# Side-chain replacements in a minibinder against a DjlA N-terminal domain-containing protein

The target is a co-chaperone DjlA N-terminal domain-containing protein.

Target sequence: MLNSEKIGNEFYQNLGKLFYAVAMADNNVRPIEIKRLRKYVRQHWLDIDEVEDEFHTDAAYQIEIVFDWLNGEEKYSEEYFKEFKEFYKEHPEKFTEPIKKLVVETAESIAKSFAGKNRSEMLAIFKLKQLFNH

Starting binder sequence: DLEGDLKEYQKELKEAVKAFKKTNDKAKLQAAYDAVDKLAKEIKKILKELKGSKDKEERKLRREFLYLYYEAVFFAYLMARKRERARDDDDDD

Folding the sequences together gives this model.
Amino acid sequence: MLNSEKIGNEFYQNLGKLFYAVAMADNNVRPIEIKRLRKYVRQHWLDIDEVEDEFHTDAAYQIEIVFDWLNGEEKYSEEYFKEFKEFYKEHPEKFTEPIKKLVVETAESIAKSFAGKNRSEMLAIFKLKQLFNH
Amino acid sequence: DLEGDLKEYQKELKEAVKAFKKTNDKAKLQAAYDAVDKLAKEIKKILKELKGSKDKEERKLRREFLYLYYEAVFFAYLMARKRERARDDDDDD
């Protein structure tokens, strides 16, 4: 597998880790959060892939695949935010300003699936915005 | 029968993942990886055959095979990573 293809897969896999960390921040991933993630991936992420191979165009399916795996394994969310942070720091060039905006909007869509305020999810999104601004 | 093939491949991946979860043995992890890698290659051939299809049912099946393909890619990665972390002295006797 070419290095660029491996990094392309890791990019979407690490987005899955991030969105799981956001959803699990309140210790419960609800079906509506999964539905919102799927909707955002299929509407917004599948069209962003700039790779010429059509398999790479659909590589964003890995966002929900990784999310679903982590949710089924009941993994600790804090560890996966850290893994995303490490990937971002190693490959900041993958995160253009439009990509950063879409990442934040996707995370906010997940968090808004709860009526009222959720401090843990709001904190996770704040940490994400801080990461992208520093 | 593409729908039948899809269901068979879904079952094969599920079984390989189940085996992967139960072991820390390098040889068994390698076997799970090889099964999933072979599965991914077979799905990729089907995806090439379905490329550009105008048939509504084939386009739907193509999306399902794409999802399964990327599932296989992710689990192959996990199996390889677990194998690298496993100790060489693990015994499956």
């Amino acid at each position: 597998m070419l290095n660029s293809e491996k990094i392309g897969n890791e990019f979407y896999q690490n987005l899955g880790k991030l969105f799981y960390a956001v959803a699990m921040a309140d210790n419960n991933v609800r079906p509506i959060e999964i539905k919102r993630l799927r909707k955002y991936v299929r509407q917004h992420w599948l069209d962003i892939d700039e790779v010429e191979d059509e398999f790479h165009t659909d590589a964003a399916y890995q966002i929900e695949i990784v999310f679903d795996w982590l949710n089924g394994e009941e993994k600790y969310s804090e560890e996966y935010f850290k893994e995303f942070k490490e990937f971002y720091k190693e490959h900041p060039e993958k995160f253009t300003e439009p990509i950063k905006k879409l990442v934040v909007e996707t995370a906010e869509s997940i968090a808004k699936s709860f009526a009222g305020k959720n401090r843990s999810e709001m904190l996770a999104i704040f940490k994400l915005k801080q990461l992208f601004n520093h | 029968d593409l729908e039948g093939d899809l269901k068979e491949y879904q079952k094969e991946l599920k079984e390989a993942v189940k085996a992967f979860k139960k072991t820390n043995d390098k040889a068994k992890l390698q076997a799970a990886y090889d099964a999933v890698d072979k599965l991914a290659k077979e799905i990729k051939k089907i995806l090439k055959e379905l490329k550009g299809s105008k048939d509504k049912e084939e386009r739907k099946l193509r999306r399902e095979f794409l999802y399964l393909y990327y599932e296989a890619v992710f689990f192959a990665y996990l199996m390889a990573r677990k194998r690298e972390r496993a100790r060489d002295d693990d015994d499956d006797d």

All structures here are predicted, and every outcome is computed from their interfaces rather than measured.

## K51Y/R81K

The K51Y/R81K mutant comes out far behind the starting design in the prediction. Binder loop residue 51, previously without a stable contact, now rests against target Asp53 and Glu54. In helix 3, Lys81 lacks the like-charge approach that Arg81 makes to target Lys17, while binder Tyr70 loses target Asp58. These changes do not readily explain so large a drop.

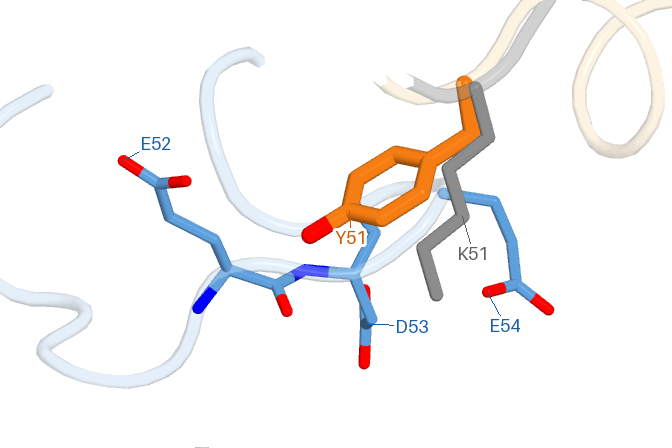
K51Y near target Glu52, Asp53 and Glu54, with the old binder laid onto the new pose, the old side chain gray, the new one orange and target residues blue. In every panel, a dashed line is a polar contact in that particular model; some don't hold up in repeat predictions, and the text doesn't count them.

## E71Q

E71Q comes out behind in the prediction. Glutamate and glutamine at this helix 3 position both lie against target Ile65, so the contacts offer no explanation. Since the two are nearly the same shape, the negative charge may matter.

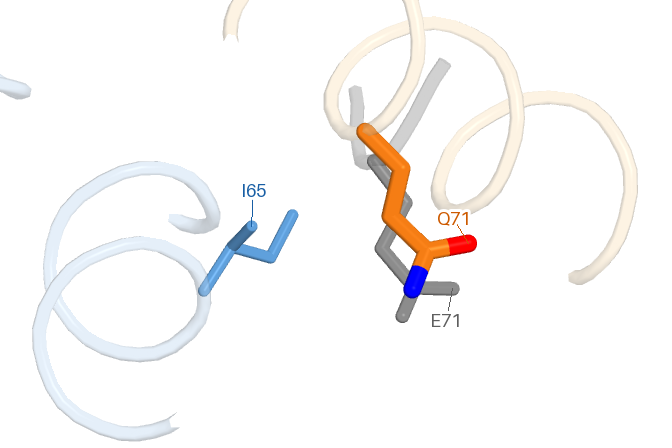
E71Q beside target Ile65.

## K51H/Y69S

The prediction puts K51H/Y69S far behind, with no reliable binding pose. Binder Lys51 has no lasting contact to lose, whereas Tyr69 in helix 3 sits against target Phe55. Serine may be too small to replace that ring, but neither replacement is tested alone.

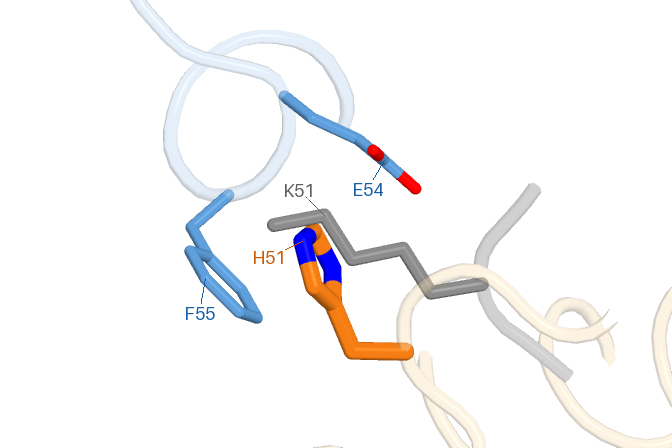
K51H with target Glu54 and Phe55.

## F20V/E71V

F20V/E71V comes out far behind in the prediction. In helix 1, Val20 loses the contact that Phe20 makes with target Trp69, and in helix 3, Val71 only grazes target Ile65. The binder shifts, gaining contacts with target Glu54, Phe55 and His56 but losing others with Asp58, Tyr61 and Trp69. The short valines probably reach the target less well.

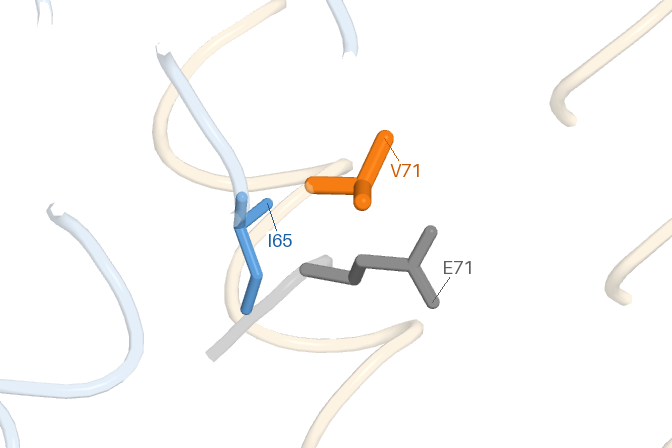
E71V beside target Ile65.

## Y67M

With Y67M alone, the mutant falls far behind in the prediction and cannot be placed confidently on the target. Binder Tyr67, in helix 3, lies against target Tyr61, Glu64 and Ile65. Flexible methionine is apparently a poor substitute for a broad, rigid ring spanning these residues.

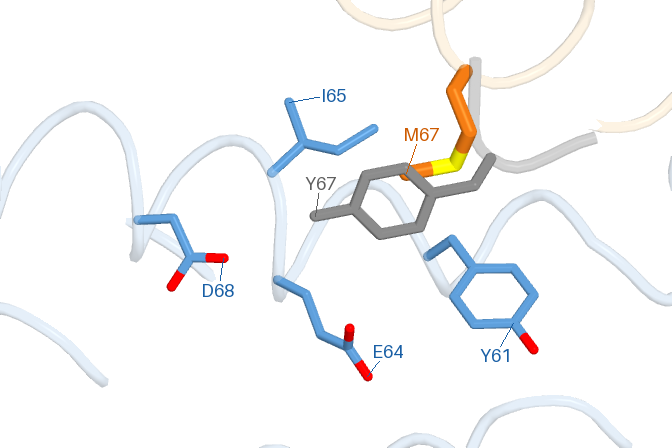
Y67M with target Tyr61, Glu64, Ile65 and Asp68.

## F20V/Y69W

F20V/Y69W also comes out far behind in the prediction, and its pose is uncertain. The replacements alter the binder rings that meet target Trp69 and Phe55, shrinking the first and enlarging the second. Lost packing or added crowding could be responsible.

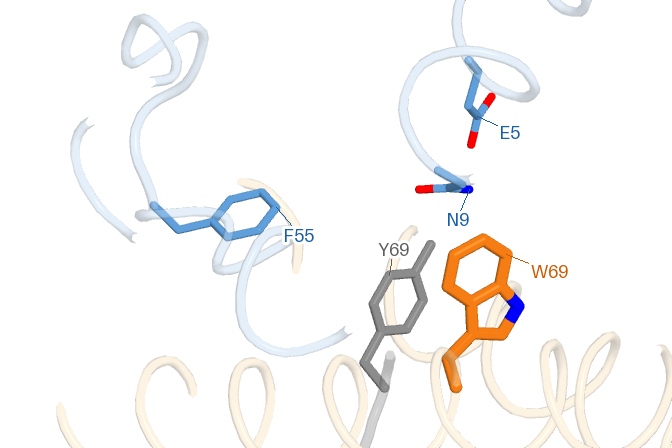
Y69W with target Glu5, Asn9 and Phe55.

## Y77T

Y77T comes out ahead in the prediction and becomes the running best. Both tyrosine and threonine at this helix 3 position make only marginal contact with target Gln13. The contacts do not account for the gain, though they suggest the large ring is dispensable.

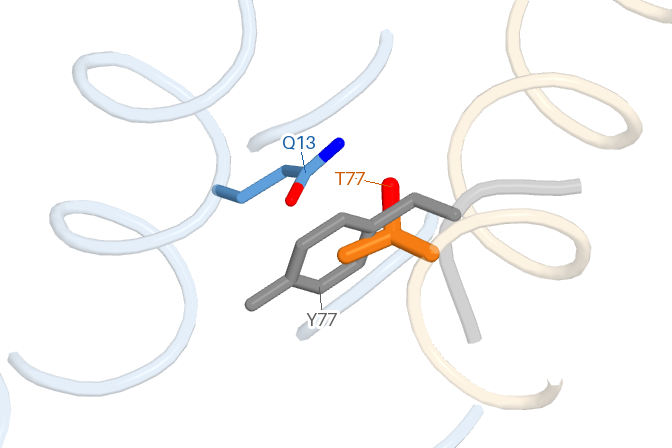
Y77T beside target Gln13.

## L66K/F74W

Added to Y77T, L66K/F74W moves ahead in the prediction, and both helix 3 replacements are carried forward. Binder Leu66 touches target Asp58; Lys66 keeps that contact, adds a salt bridge to it and also reaches target Tyr61. Binder Trp74 meets the same target residues as Phe74: Gln13, Ile65, Val66 and Trp69. Charge pairing and a larger ring on this mostly hydrophobic patch may each help, but their shares are unknown.

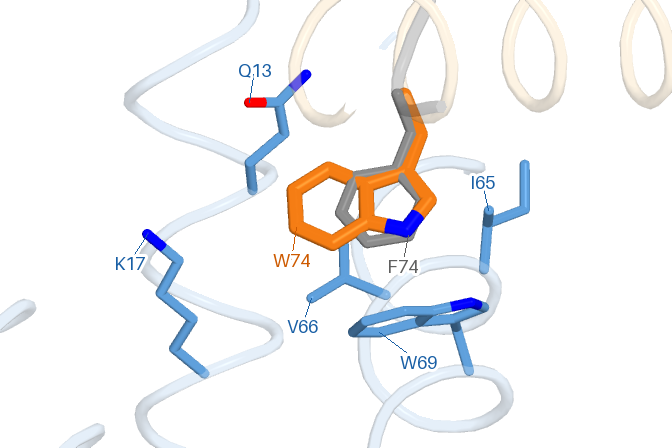
F74W with target Gln13, Lys17, Ile65, Val66 and Trp69.

## S53I

S53I comes out about level with the running best in the prediction and is not kept. Neither serine nor isoleucine in this binder loop engages the target consistently, so the added hydrophobic surface appears to have no partner.

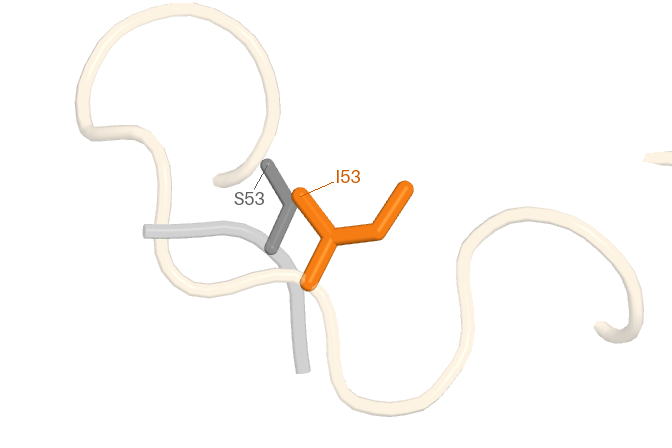
S53I, with no target residue close enough to be drawn.

## E71Y/D91A

The prediction places E71Y/D91A behind the running best. Binder Tyr71 retains the glutamate's contact with target Ile65 and adds no new partner. Position 91, in the binder's tail, has no stable contact before or after. Each replacement removes a negative charge, but the contacts do not explain the decline.

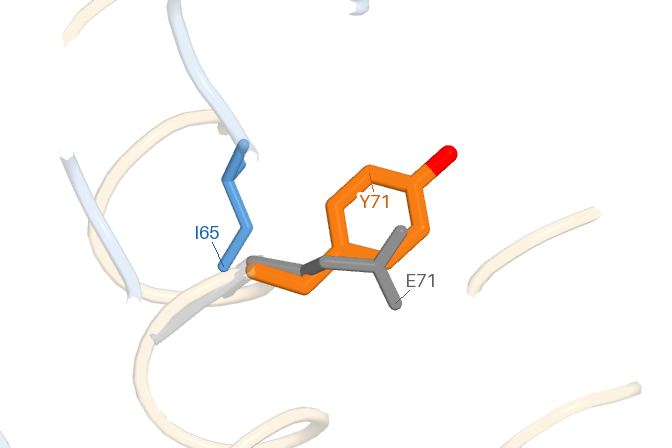
E71Y beside target Ile65.

## A72I/W74I

A72I/W74I comes out far behind in the prediction. In helix 3, position 72 stays out of contact, while Ile74 keeps target Gln13, Ile65 and Val66 and trades Trp69 for Gln62. The binder shifts, gaining contacts with target Glu54, Phe55 and, through its Val17, Trp69, but losing a salt bridge to Glu5 and contacts with Tyr61 and Glu64. Isoleucine may cover the patch less well than a ring, although Ile72 could also disturb the binder.

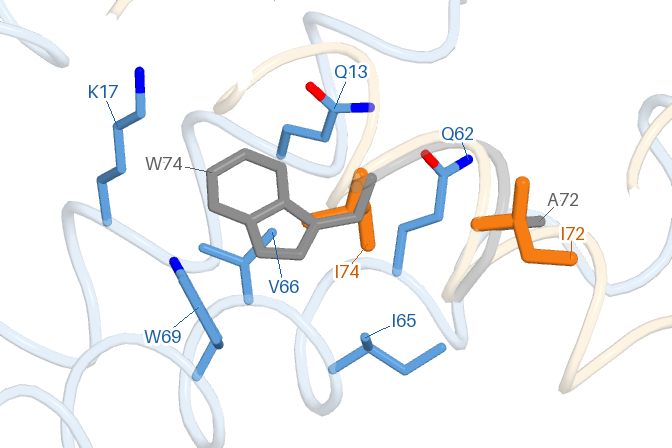
W74I and A72I with target Gln13, Gln62, Ile65, Val66 and Trp69.

## E42A/E71Y

For E42A/E71Y, the prediction puts the mutant behind. Binder position 42, in helix 2, has no regular target partner as glutamate or alanine, and Tyr71 again lies on target Ile65. The repeated decline makes the shared E71Y the likelier cause.

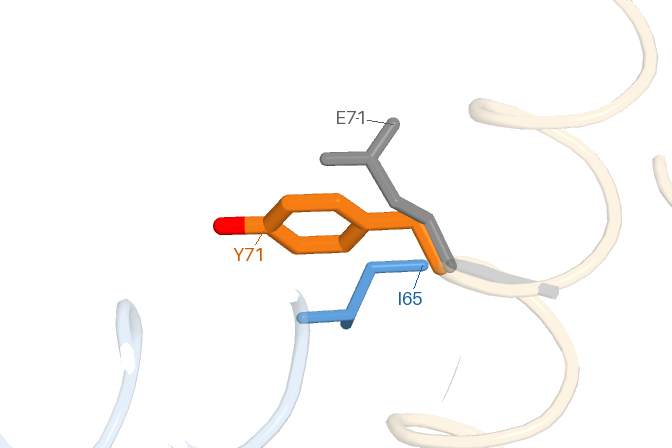
E71Y next to target Ile65.

## A35Q

A35Q is roughly even with the running best in the prediction and is not carried forward. This helix 2 position holds no contact with the target in either form, consistent with a longer polar side chain making little difference.

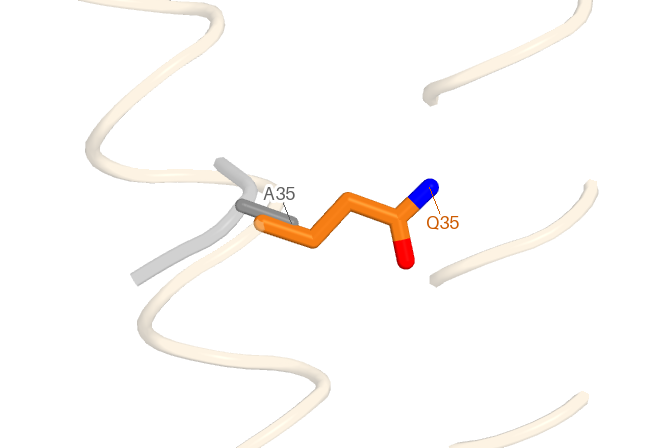
A35Q, with no target residue near enough to be shown.

## E71Y/D89E

E71Y/D89E comes out behind in the prediction. The replacement in the binder's tail preserves charge and makes no stable contact, while Tyr71 keeps target Ile65. Glutamine, valine and tyrosine at position 71 all remove the charge, and all occur in mutants that fall behind. This suggests a preference for glutamate, although only E71Q isolates the position.

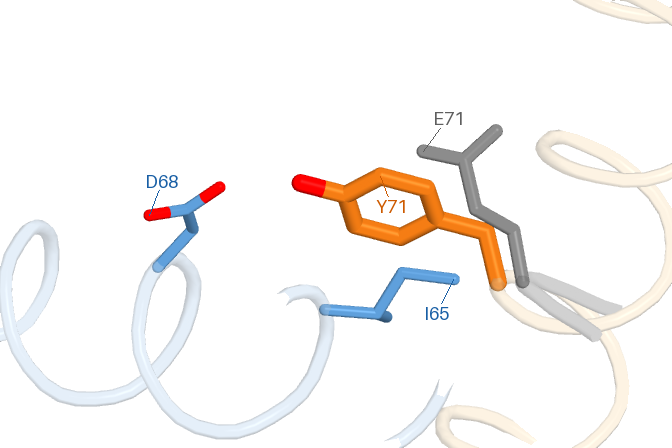
E71Y with target Ile65 and Asp68.

## L78K/R81K

The L78K/R81K mutant falls behind in the prediction. In helix 3, Lys78 still touches target Trp69 but brings a charge where leucine offers a purely hydrophobic surface. In the running best, binder Arg81 lies near target Lys17 and forms a salt bridge with target Glu83. Lys81 keeps the like-charge approach and loses the bridge, so either replacement could be costly.

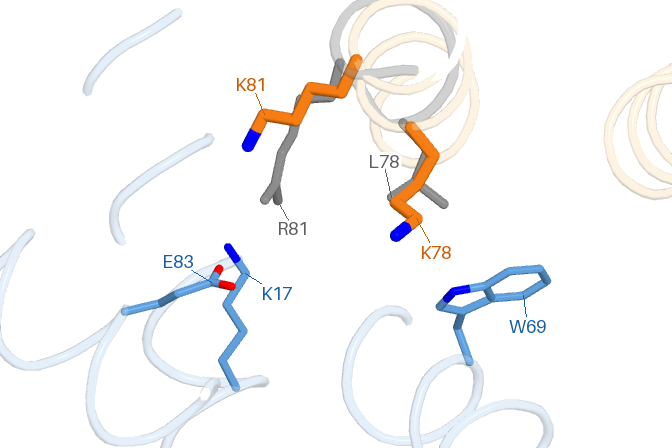
R81K and L78K with target Lys17, Trp69 and Glu83.

## G52H/V73W

G52H/V73W comes out far behind in the prediction. The binder loop loses the faint contact of Gly52 with target Glu50. In helix 3, Val73 touches target Asn9, whereas Trp73 also reaches Met1, Glu5 and Lys6; binder Tyr70 meanwhile loses target Tyr61. The bulky ring may disturb neighboring packing, or the loop may need glycine's flexibility.

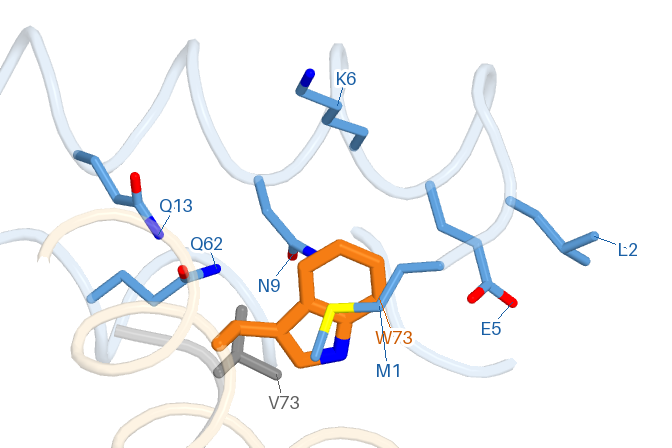
V73W with target Met1, Glu5, Lys6 and Asn9.

## A72H/R81Q

A72H/R81Q comes out ahead in the prediction, and both helix 3 replacements are kept. Binder His72, like the alanine, has no stable target contact. Neutral Gln81 gives up the salt bridge to target Glu83 but avoids the like charge of target Lys17, and binder Thr77 gains a hydrogen bond to target Gln13. Reduced repulsion and the new bond are plausible contributors, though neither replacement is isolated.

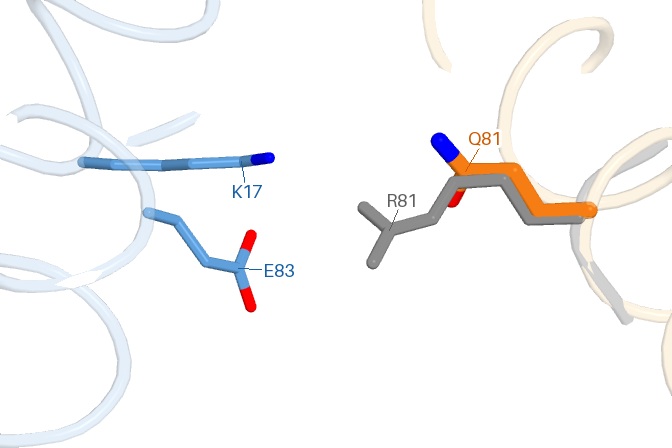
R81Q with target Lys17 and Glu83.

## Final design

The best design overall carries L66K/A72H/F74W/Y77T/R81Q. It comes out far ahead of the starting design in the prediction, with a confidently modelled interface.

Final binder sequence: DLEGDLKEYQKELKEAVKAFKKTNDKAKLQAAYDAVDKLAKEIKKILKELKGSKDKEERKLRREFKYLYYEHVWFATLMAQKRERARDDDDDD

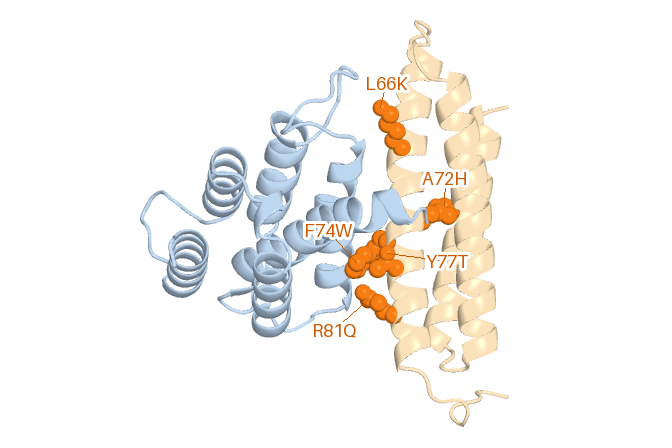
The whole final complex, with the target pale blue, the binder pale orange and side chains that differ from the start as orange spheres.

## What the predictions favor

The predictions favor a binder helix that lays aromatic side chains along the target helix running from Asp58 to Trp69. Binder Tyr67 covers target Tyr61 and Ile65, Tyr70 covers Asp58, Ala59, Tyr61 and Gln62, and Trp74 spans Gln13, Ile65, Val66 and Trp69. Target Trp69 is also surrounded by binder Val17, Lys21, Phe75 and Leu78, a largely hydrophobic group.

Around this core, the favored design pairs opposite charges: binder Lys21 with target Glu73, Arg62 with Glu50, and Lys66 with Asp58. It keeps glutamate at position 71 against target Ile65, a small valine at 73 against Asn9, threonine at 77 to hydrogen-bond with Gln13, and a neutral residue at 81 in place of a positive one near Lys17.

The clearest replacements to avoid are methionine for Tyr67 and glutamine for Glu71, with tyrosine at 71 also repeatedly disfavored. Paired replacements argue less directly against shrinking Phe20 or Trp74, replacing Tyr69, enlarging Val73, charging Leu78 or altering loop positions 51 and 52. The replacements tried at positions 35 and 53, which lack stable target contacts, leave predicted binding about the same.